The starting design is a nanobody directed at a bacterial protein with a PadR-type transcription regulator domain. All structures and binding outcomes described here are computed, not measured.

Starting nanobody: QVQLQESGGGLVQAGGSLRLSCAASGRTDDIILTGWYRQAPGKEREFVATIVADGFLDYADSVKGRFTISRDNAKNTVYLQMNSLKPEDTAVYYCAALDYGPDSPVVLIKDLDYWGQGTQVTVSS

Target: MPKEYLGEFEELVLTLVAALQEDAYGAAITDEIENRLKREVNLSAVHVTLYRLQDKGFIKSALGGATGERGGRRKRIYTVTSAGMAMLRAMKEARLDLWKMIPQLKTSGA

Predicted starting complex, target first:
Amino acid sequence: MPKEYLGEFEELVLTLVAALQEDAYGAAITDEIENRLKREVNLSAVHVTLYRLQDKGFIKSALGGATGERGGRRKRIYTVTSAGMAMLRAMKEARLDLWKMIPQLKTSGA
Amino acid sequence: QVQLQESGGGLVQAGGSLRLSCAASGRTDDIILTGWYRQAPGKEREFVATIVADGFLDYADSVKGRFTISRDNAKNTVYLQMNSLKPEDTAVYYCAALDYGPDSPVVLIKDLDYWGQGTQVTVSS
Repeated sequence: MPKEYLGEFEELVLTLVAALQEDAYGAAITDEIENRLKREVNLSAVHVTLYRLQDKGFIKSALGGATGERGGRRKRIYTVTSAGMAMLRAMKEARLDLWKMIPQLKTSGA
Repeated sequence: QVQLQESGGGLVQAGGSLRLSCAASGRTDDIILTGWYRQAPGKEREFVATIVADGFLDYADSVKGRFTISRDNAKNTVYLQMNSLKPEDTAVYYCAALDYGPDSPVVLIKDLDYWGQGTQVTVSS
């Protein structure tokens, strides 16, 4: 039994780390939330959330290799751990189980 | 409990420099973000700079290129190096910290858990 599920924003950020693969850095995650999901977000909050997820053991990070880019600062790249993937699957399954209970959304009953 | 103590404020001529220090004591292990905020007379407190425990730095547009935030983990101290000071930088400067924080897409001043007493910076022309 999972000990705890993540908050909504933590889950969103963890999902984006998983989805963005080798491009999962703070600014890219922030851009996805602003541009794809149309949600207000700031970069400091994303970094606070990434730190929390790492502290909980759901992601890990390393300074990325230079992308051949000038601009000085290397990006911190995040990857999902096996525990993070397990958490994502558990939260997805729990949500899908509840979705199946919604009569208006049952495709087999339509 | 966490206590924050600012130091390093004072009077300086325009174009000069100051370095502020924010020493943290108490149960500091869970501090995720530390930052500097300032309040000029008759104005609301405003964001200046923050450092997240992962090393991410952020700055207000008005101070970019002139101010640098840094952290000495061994001393539990966060610094604000202020260069090229302007009379408009005159304010009380506060150190603040976020302890674990809410699950939120935006860090707000009202969400900060700990505050120092403030240190006055006065920039004369």

Numbering runs sequentially along each chain rather than by an antibody scheme. The nanobody's CDR1 and CDR2 lie against a target helix carrying Ser44, His47, Val48 and Tyr51. CDR3 also meets this helix, follows the target loop from Glu40 to Asn42, and reaches the backbone of target Glu8, Phe9 and Glu10. Each step swaps nanobody residues in the running best, initially this design.

Step one is Val52Thr+Tyr100Pro+Val106Thr. Val52 touches target His47 and Val48, Tyr100 target Arg52, and Val106 target Glu40 and Val41. The variant shows a predicted loss of affinity. Each position gives up some packing, against target Val48, Arg52 and Glu40 respectively, although Pro100 keeps a backbone hydrogen bond. The thinner contact probably explains the loss.

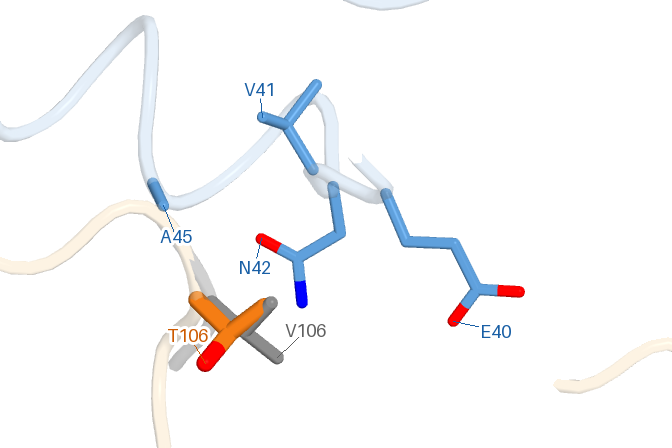
Val106Thr, with the old side chain gray, the new one orange, and target Glu40, Val41, Asn42 and Ala45 blue. Each close-up shows one of several predicted models, with close polar atoms joined by dashes; the text follows the consensus of the predictions, so the two can differ.

Step two is Val52Met+Asp54Leu+Pro105Tyr. Val52 and Asp54 meet target His47, the latter through a hydrogen bond, while Pro105 rests on target Phe9 and Val41. Modeling suggests that the binder loses much affinity, and it finds no reliable placement. Larger side chains may crowd the interface, but there are no contacts to confirm this.

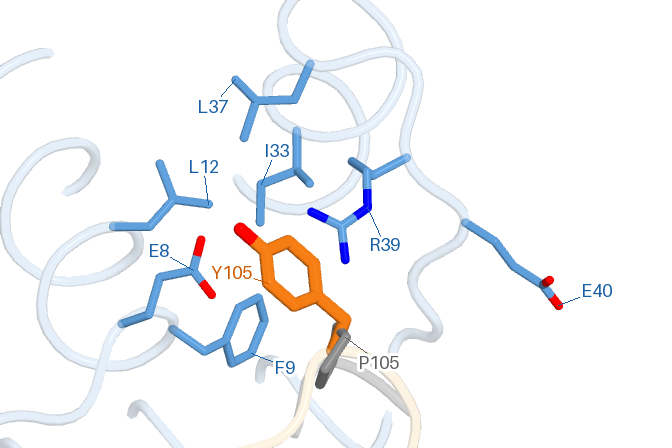
Pro105Tyr near target Glu8, Phe9, Arg39 and Glu40.

Step three is Phe56Glu+Gly101Tyr+Val106Ser. Phe56 lies against target Leu43, Ser44 and His47, the Gly101 backbone bonds to target Arg52, and Val106 touches the target loop. With these swaps, predicted binding improves, and the variant becomes the running best. Glu56 forms a salt bridge with target Arg76. Tyr101 fits among target Glu10, Val48, Thr49 and Arg52, hydrogen-bonding to the threonine, while Ser106 only grazes the loop. Both the charge pairing and the ring filling space left by glycine plausibly help, though their shares cannot be separated.

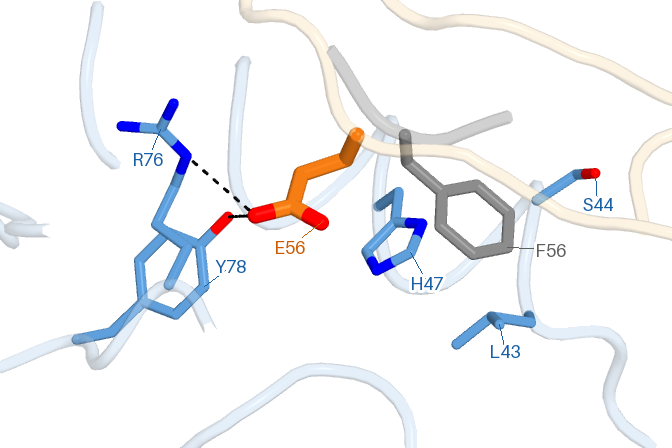
Phe56Glu among target Leu43, Ser44, His47, Arg76 and Tyr78.

Step four is Asp54Asn+Glu56Phe+Ser106Tyr. Asp54 contacts target Tyr51 and Arg76, Glu56 pairs with that arginine, and Ser106 skims the target loop. Relative to the running best, the variant is expected to bind far worse. Phe56 returns to its old patch, Asn54 bonds to target His47, and Tyr106 to target Glu40. Neither CDR2 position now holds target Arg76, which likely outweighs the new bonds.

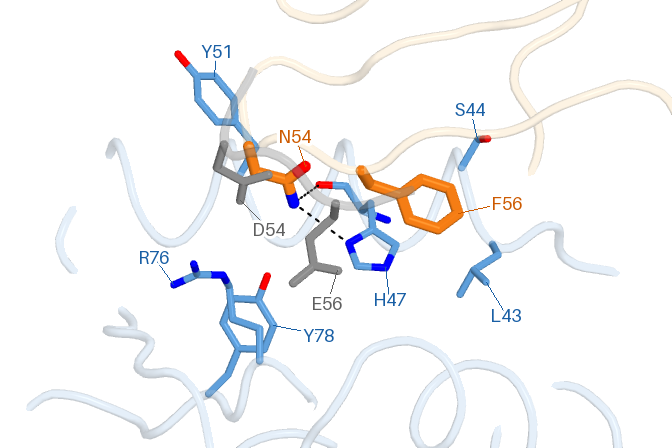
Glu56Phe+Asp54Asn beside target His47, Tyr51, Arg76 and Tyr78.

Step five is Asp54Asn+Leu57Lys+Pro102Ile+Pro105Gly. Asp54 meets target Tyr51 and Arg76, the Leu57 backbone bonds to target His47, Pro102 brushes target Val48, and Pro105 rests on target Phe9 and Val41. The result is a predicted affinity gain, and all four swaps are carried forward. Asn54 keeps its predecessor's contacts, Gly105 retains a backbone bond to target Asn42, and Ile102 makes no lasting contact. Lys57 sits near the similarly charged target Arg73, and Glu56 loses its salt bridge. These contacts hardly explain the gain. Perhaps removing two prolines lets CDR3 settle, since the binder's Asp103 gains packing against target Phe9.

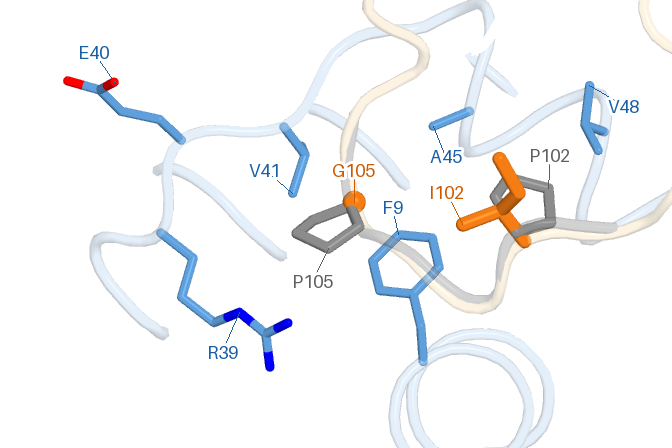
Pro105Gly+Pro102Ile with target Phe9, Val41, Ala45 and Val48.

Step six is Glu56Phe+Asp103Glu+Gly105Pro+Ser106Tyr. Glu56 now hydrogen-bonds to target Tyr78, Asp103 bonds to the backbone of target Glu8, Phe9 and Glu10, and Gly105 and Ser106 follow the target loop. Modeling points to a large loss of affinity. Pro105 and Tyr106 reach target Phe9, but Phe56 leaves target Arg76 and Tyr78, and Glu103 abandons the backbone bonds. Aspartate is well suited to capping exposed backbone NH groups at the start of a helix, and glutamate may be too long to do so here.

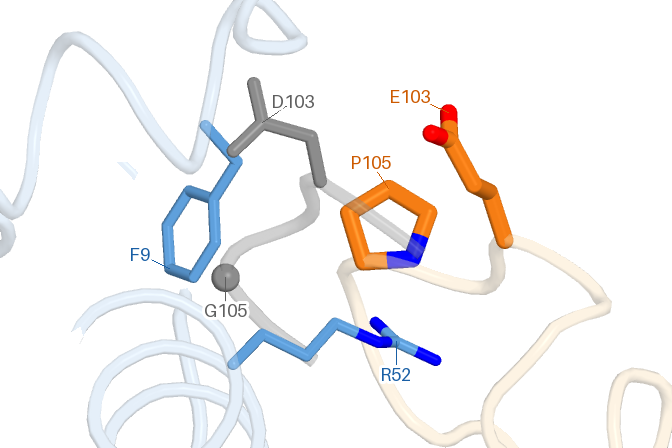
Asp103Glu+Gly105Pro near target Phe9 and Arg52, with the old binder laid onto the new pose.

Step seven is Glu56Phe+Asp103Glu+Val107Phe. Glu56 and Asp103 start from the same contacts, and Val107 lies against target Ser44 and Ala45. When these swaps enter the running best, computed binding weakens sharply. The nanobody shifts, Glu103 has no stable partner, and Phe107 keeps only target Ala45. The two swaps shared with step six are the likely culprits, though the bulkier Phe107 may contribute.

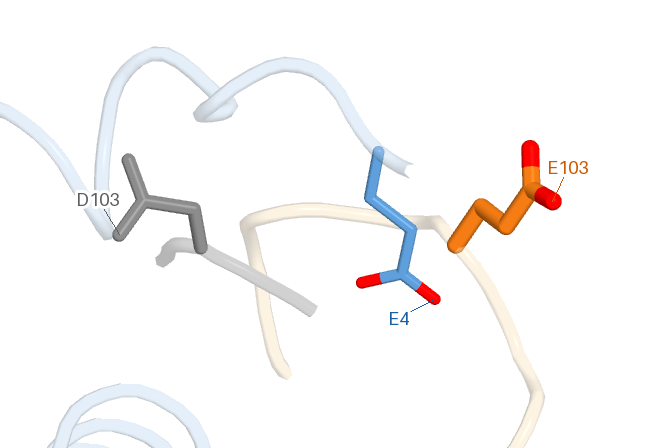
Asp103Glu with target Glu4, the old binder overlaid on the new pose.

Step eight is Glu56Arg+Asp103Tyr+Ser106Gly. Glu56 lies against target Arg76, Asp103 caps the target helix, and Ser106 makes only slight contact. This variant is predicted to bind far worse than the running best. No dependable complex emerges. Placing arginine beside arginine and removing the cap are both plausible causes.

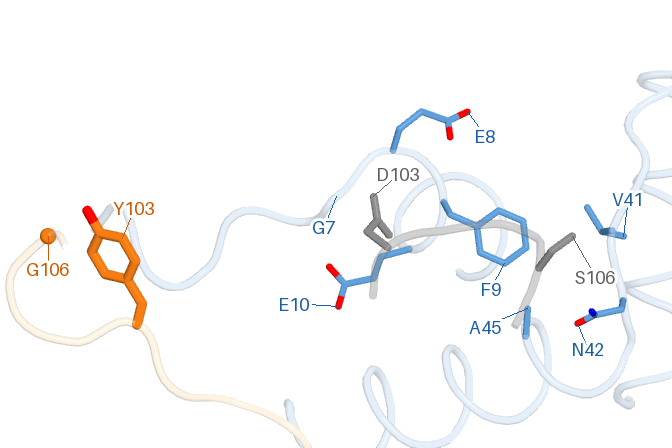
Asp103Tyr+Ser106Gly laid onto the earlier pose, near target Glu8, Phe9, Glu10 and Asn42.

Step nine is Leu33Val+Ala53Phe+Ser104Thr. Leu33 touches target Val48, Ala53 touches target Tyr51, and Ser104 grazes target Phe9, Ala45 and Thr49. Predicted affinity drops steeply, and the binding arrangement is uncertain. Phenylalanine may not fit where alanine does, and the shorter valine may fall out of reach.

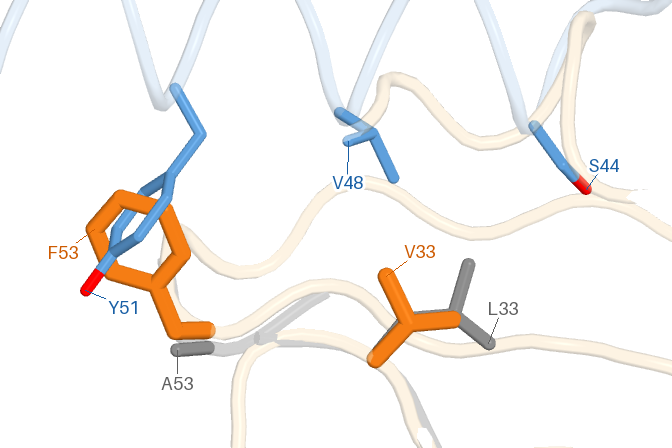
Ala53Phe+Leu33Val laid onto the earlier pose, with target Ser44, Val48 and Tyr51.

Step ten is Asn54Leu+Asp58Tyr+Asp103Asn. Asn54 meets target Tyr51 and Arg76, Asp58 hydrogen-bonds to both backbone and side chain of target Ser44, and Asp103 supplies the cap. In the model, the binder loses much affinity and cannot be placed reliably. Removing two short, charged hydrogen-bond acceptors probably loosens both anchor points.

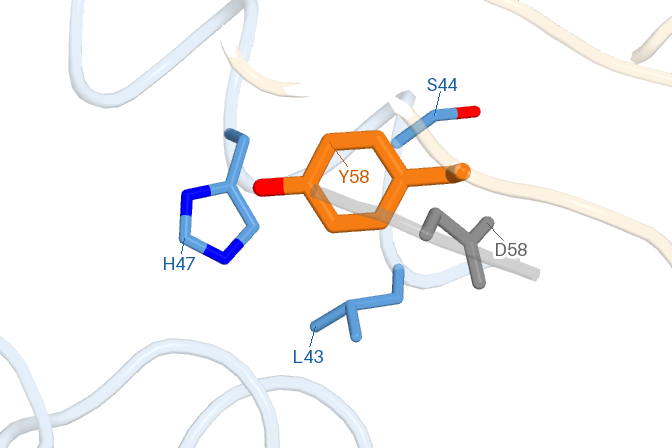
Asp58Tyr beside target Leu43, Ser44 and His47.

Step eleven is Asn54His+Tyr101Trp+Ser104Gly+Gly105Arg. Asn54 touches target Tyr51, Tyr101 bonds to target Thr49, Ser104 brushes that threonine, and Gly105 bonds to target Asn42. With these swaps, predicted binding is greatly weakened. There is no trustworthy structure to inspect, but tryptophan and arginine may be too large for this stretch of CDR3.

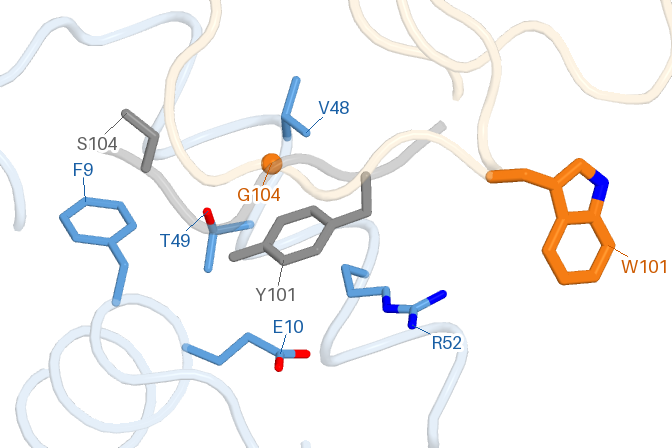
Tyr101Trp+Ser104Gly laid onto the earlier pose, among target Phe9, Glu10, Thr49 and Arg52.

Step twelve is Glu56Ser+Asp58Thr+Gly105Met. The old residues hydrogen-bond to target Tyr78, Ser44 and Asn42 respectively. Compared with the running best, much poorer binding is expected, and the complex is unresolved. Serine and threonine are polar, but they presumably lack the reach and charge of the acids they replace.

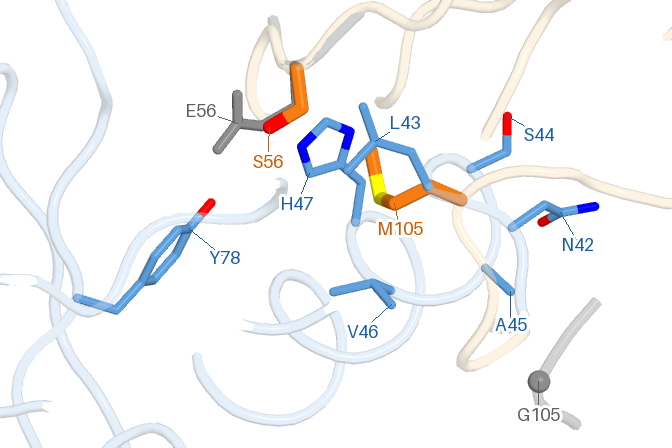
Glu56Ser+Gly105Met laid onto the earlier pose, with target Asn42, Ser44, His47 and Tyr78.

Step thirteen is Asp29Ser+Ser106His+Asp113Ser. Neither aspartate holds a steady contact, and Ser106 only skims the target loop. The variant gains predicted affinity and becomes the running best. His106 lies against target Glu40 and Val41 and hydrogen-bonds to the glutamate's backbone, while the binder's Leu98 regains target Val48. The new serines make no lasting contact. Histidine offers the most visible explanation, although shedding negative charge could also help near the target's acidic residues.

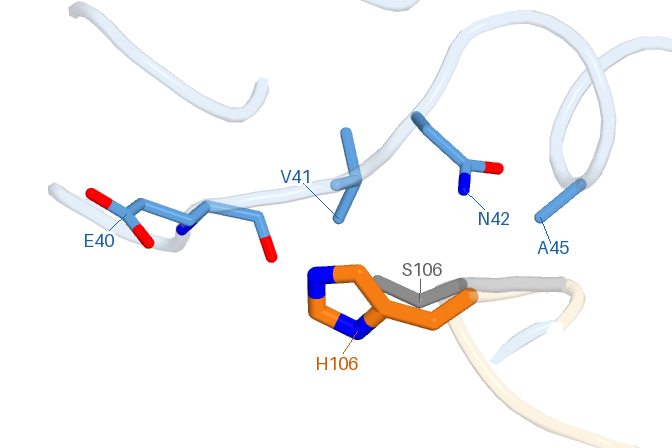
Ser106His beside target Glu40, Val41, Asn42 and Ala45.

Step fourteen is Ile32Val+Asp103Tyr+Ser104Thr. Ile32 touches target Val48 and Tyr51, Asp103 caps the target helix, and Ser104 brushes target Phe9. Modeling suggests a large loss of affinity. Val32 keeps both partners and Thr104 has none. Tyr103 lies against target Glu10 and Arg52, but bonds to the backbone only at the glutamate. The broken cap is the likely cost, even though Glu56 recovers its salt bridge.

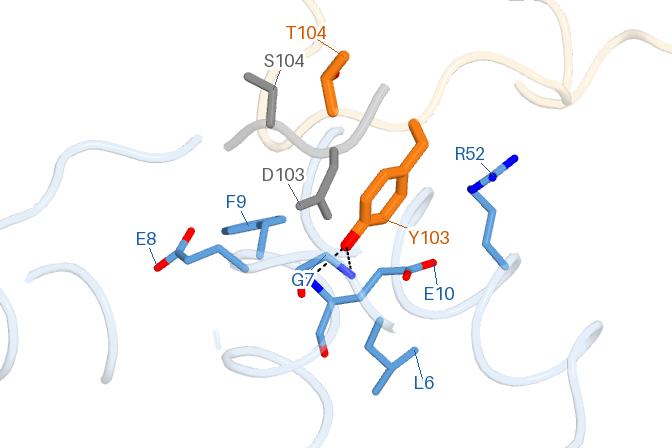
Asp103Tyr+Ser104Thr near target Glu8, Phe9, Glu10 and Arg52.

Step fifteen is Glu56Phe+Gly105Pro+His106Tyr. Glu56 contacts target His47, Arg76 and Tyr78, while Gly105 and His106 bond to the target loop's backbone. Introducing these swaps weakens modeled binding severely. Pro105 and Tyr106 still engage the loop, but Phe56 turns back to target Leu43 and Ser44, and the binder's Asn54 loses its backbone bond to target Arg76. That bond disappears with every return to Phe56, suggesting that the ring draws CDR2 away from the target strand.

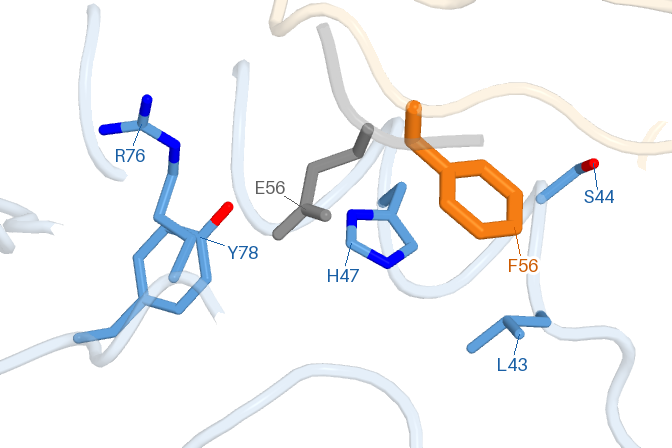
Glu56Phe among target Leu43, Ser44, His47, Arg76 and Tyr78.

Step sixteen is Val52His+Asp58Gln+Tyr101Trp. Val52 sits against target His47 and Tyr51, Asp58 holds target Ser44, and Tyr101 bonds to target Thr49. The variant is predicted to bind far worse than the running best, with no clear docking arrangement. Every replacement is larger, so crowding and lost hydrogen bonds are reasonable guesses.

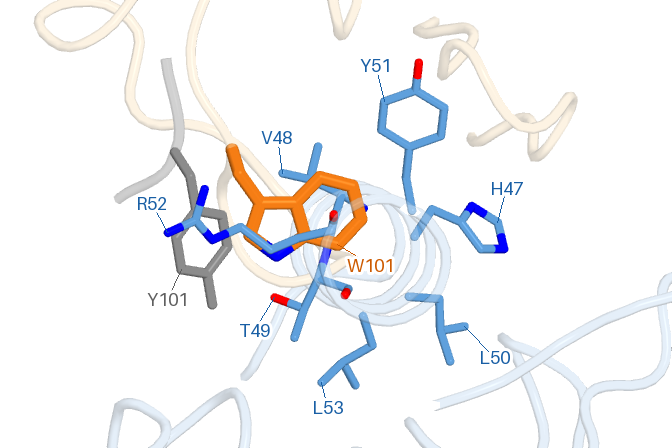
Tyr101Trp laid onto the earlier pose, beside target Val48, Thr49 and Arg52.

Step seventeen is Thr50His+Val52Gln+Ser104Phe+His106Trp. Thr50 hydrogen-bonds to target Ser44, Val52 touches target His47 and Tyr51, Ser104 grazes target Ala45, and His106 holds target Glu40. A large loss of affinity is predicted, and the nanobody has no well-defined position. Added bulk in both CDR2 and CDR3 may keep it from seating on the helix.

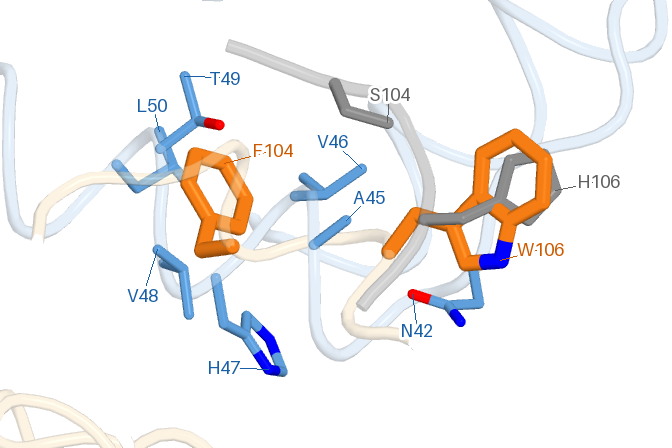
His106Trp+Ser104Phe laid onto the earlier pose, with target Asn42, Ala45, Val48 and Thr49.

Step eighteen is Asp58Tyr+Tyr101Gln+Asp103Tyr. The old residues bond to target Ser44, target Thr49 and the target backbone from Glu8 to Glu10 respectively. Modeling indicates that the binder loses much of its affinity, and it yields no credible complex. Removing several anchors together is the probable cause.

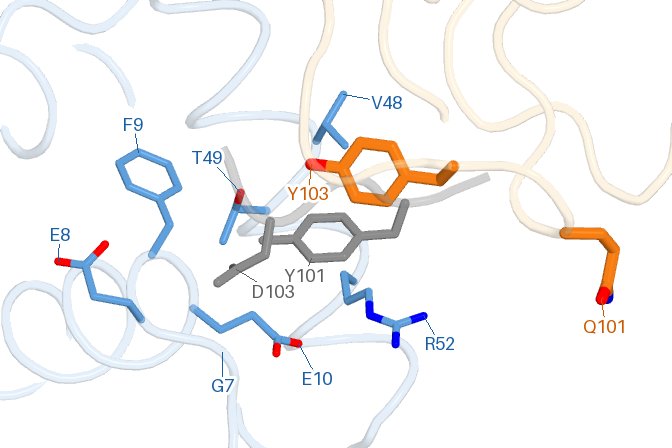
Asp103Tyr+Tyr101Gln laid onto the earlier pose, near target Phe9, Glu10, Thr49 and Arg52.

The best design overall comes from step thirteen. It carries Asp29Ser+Asp54Asn+Phe56Glu+Leu57Lys+Gly101Tyr+Pro102Ile+Pro105Gly+Val106His+Asp113Ser, has a confidently modeled interface, and is predicted to bind far better than the start.

Final nanobody: QVQLQESGGGLVQAGGSLRLSCAASGRTSDIILTGWYRQAPGKEREFVATIVANGEKDYADSVKGRFTISRDNAKNTVYLQMNSLKPEDTAVYYCAALDYYIDSGHVLIKDLSYWGQGTQVTVSS

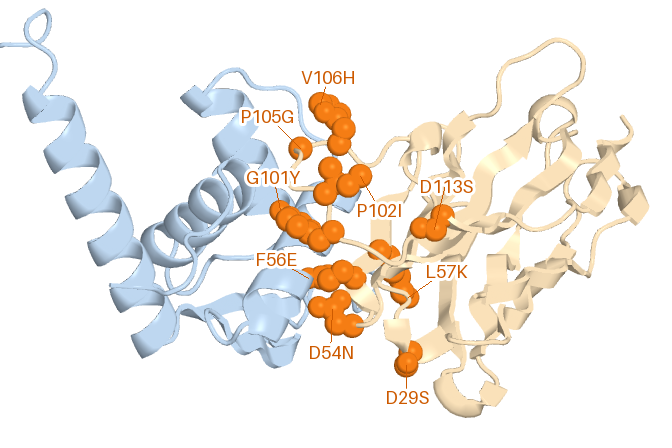
The final complex, with the target pale blue, the nanobody pale orange, and side chains that differ from the start as orange spheres.

Because the swaps come in groups, lessons about single positions remain inferences. The predictions favor two short acidic anchors on the binder: Asp103 against the backbone of target Glu8 to Glu10, and Asp58, joined by Thr50, against target Ser44. They also favor Glu56 facing target Arg76 and Tyr78, with or without a salt bridge, and Tyr101 combining ring packing with a hydrogen bond to target Thr49. The binder's aliphatic Ile32, Leu33, Val52, Ala53 and Leu98 cover target Val48 and Tyr51, while its Gly105, His106 and Val107 hydrogen-bond along the target loop.

The predictions disfavor replacing either anchoring aspartate, even with a close relative, returning phenylalanine to binder position 56, or exchanging Tyr101 for tryptophan or glutamine. Extra bulk at binder positions 52, 53, 104 and 105 also appears only in variants predicted to bind much worse, so compact side chains are the safer choice there.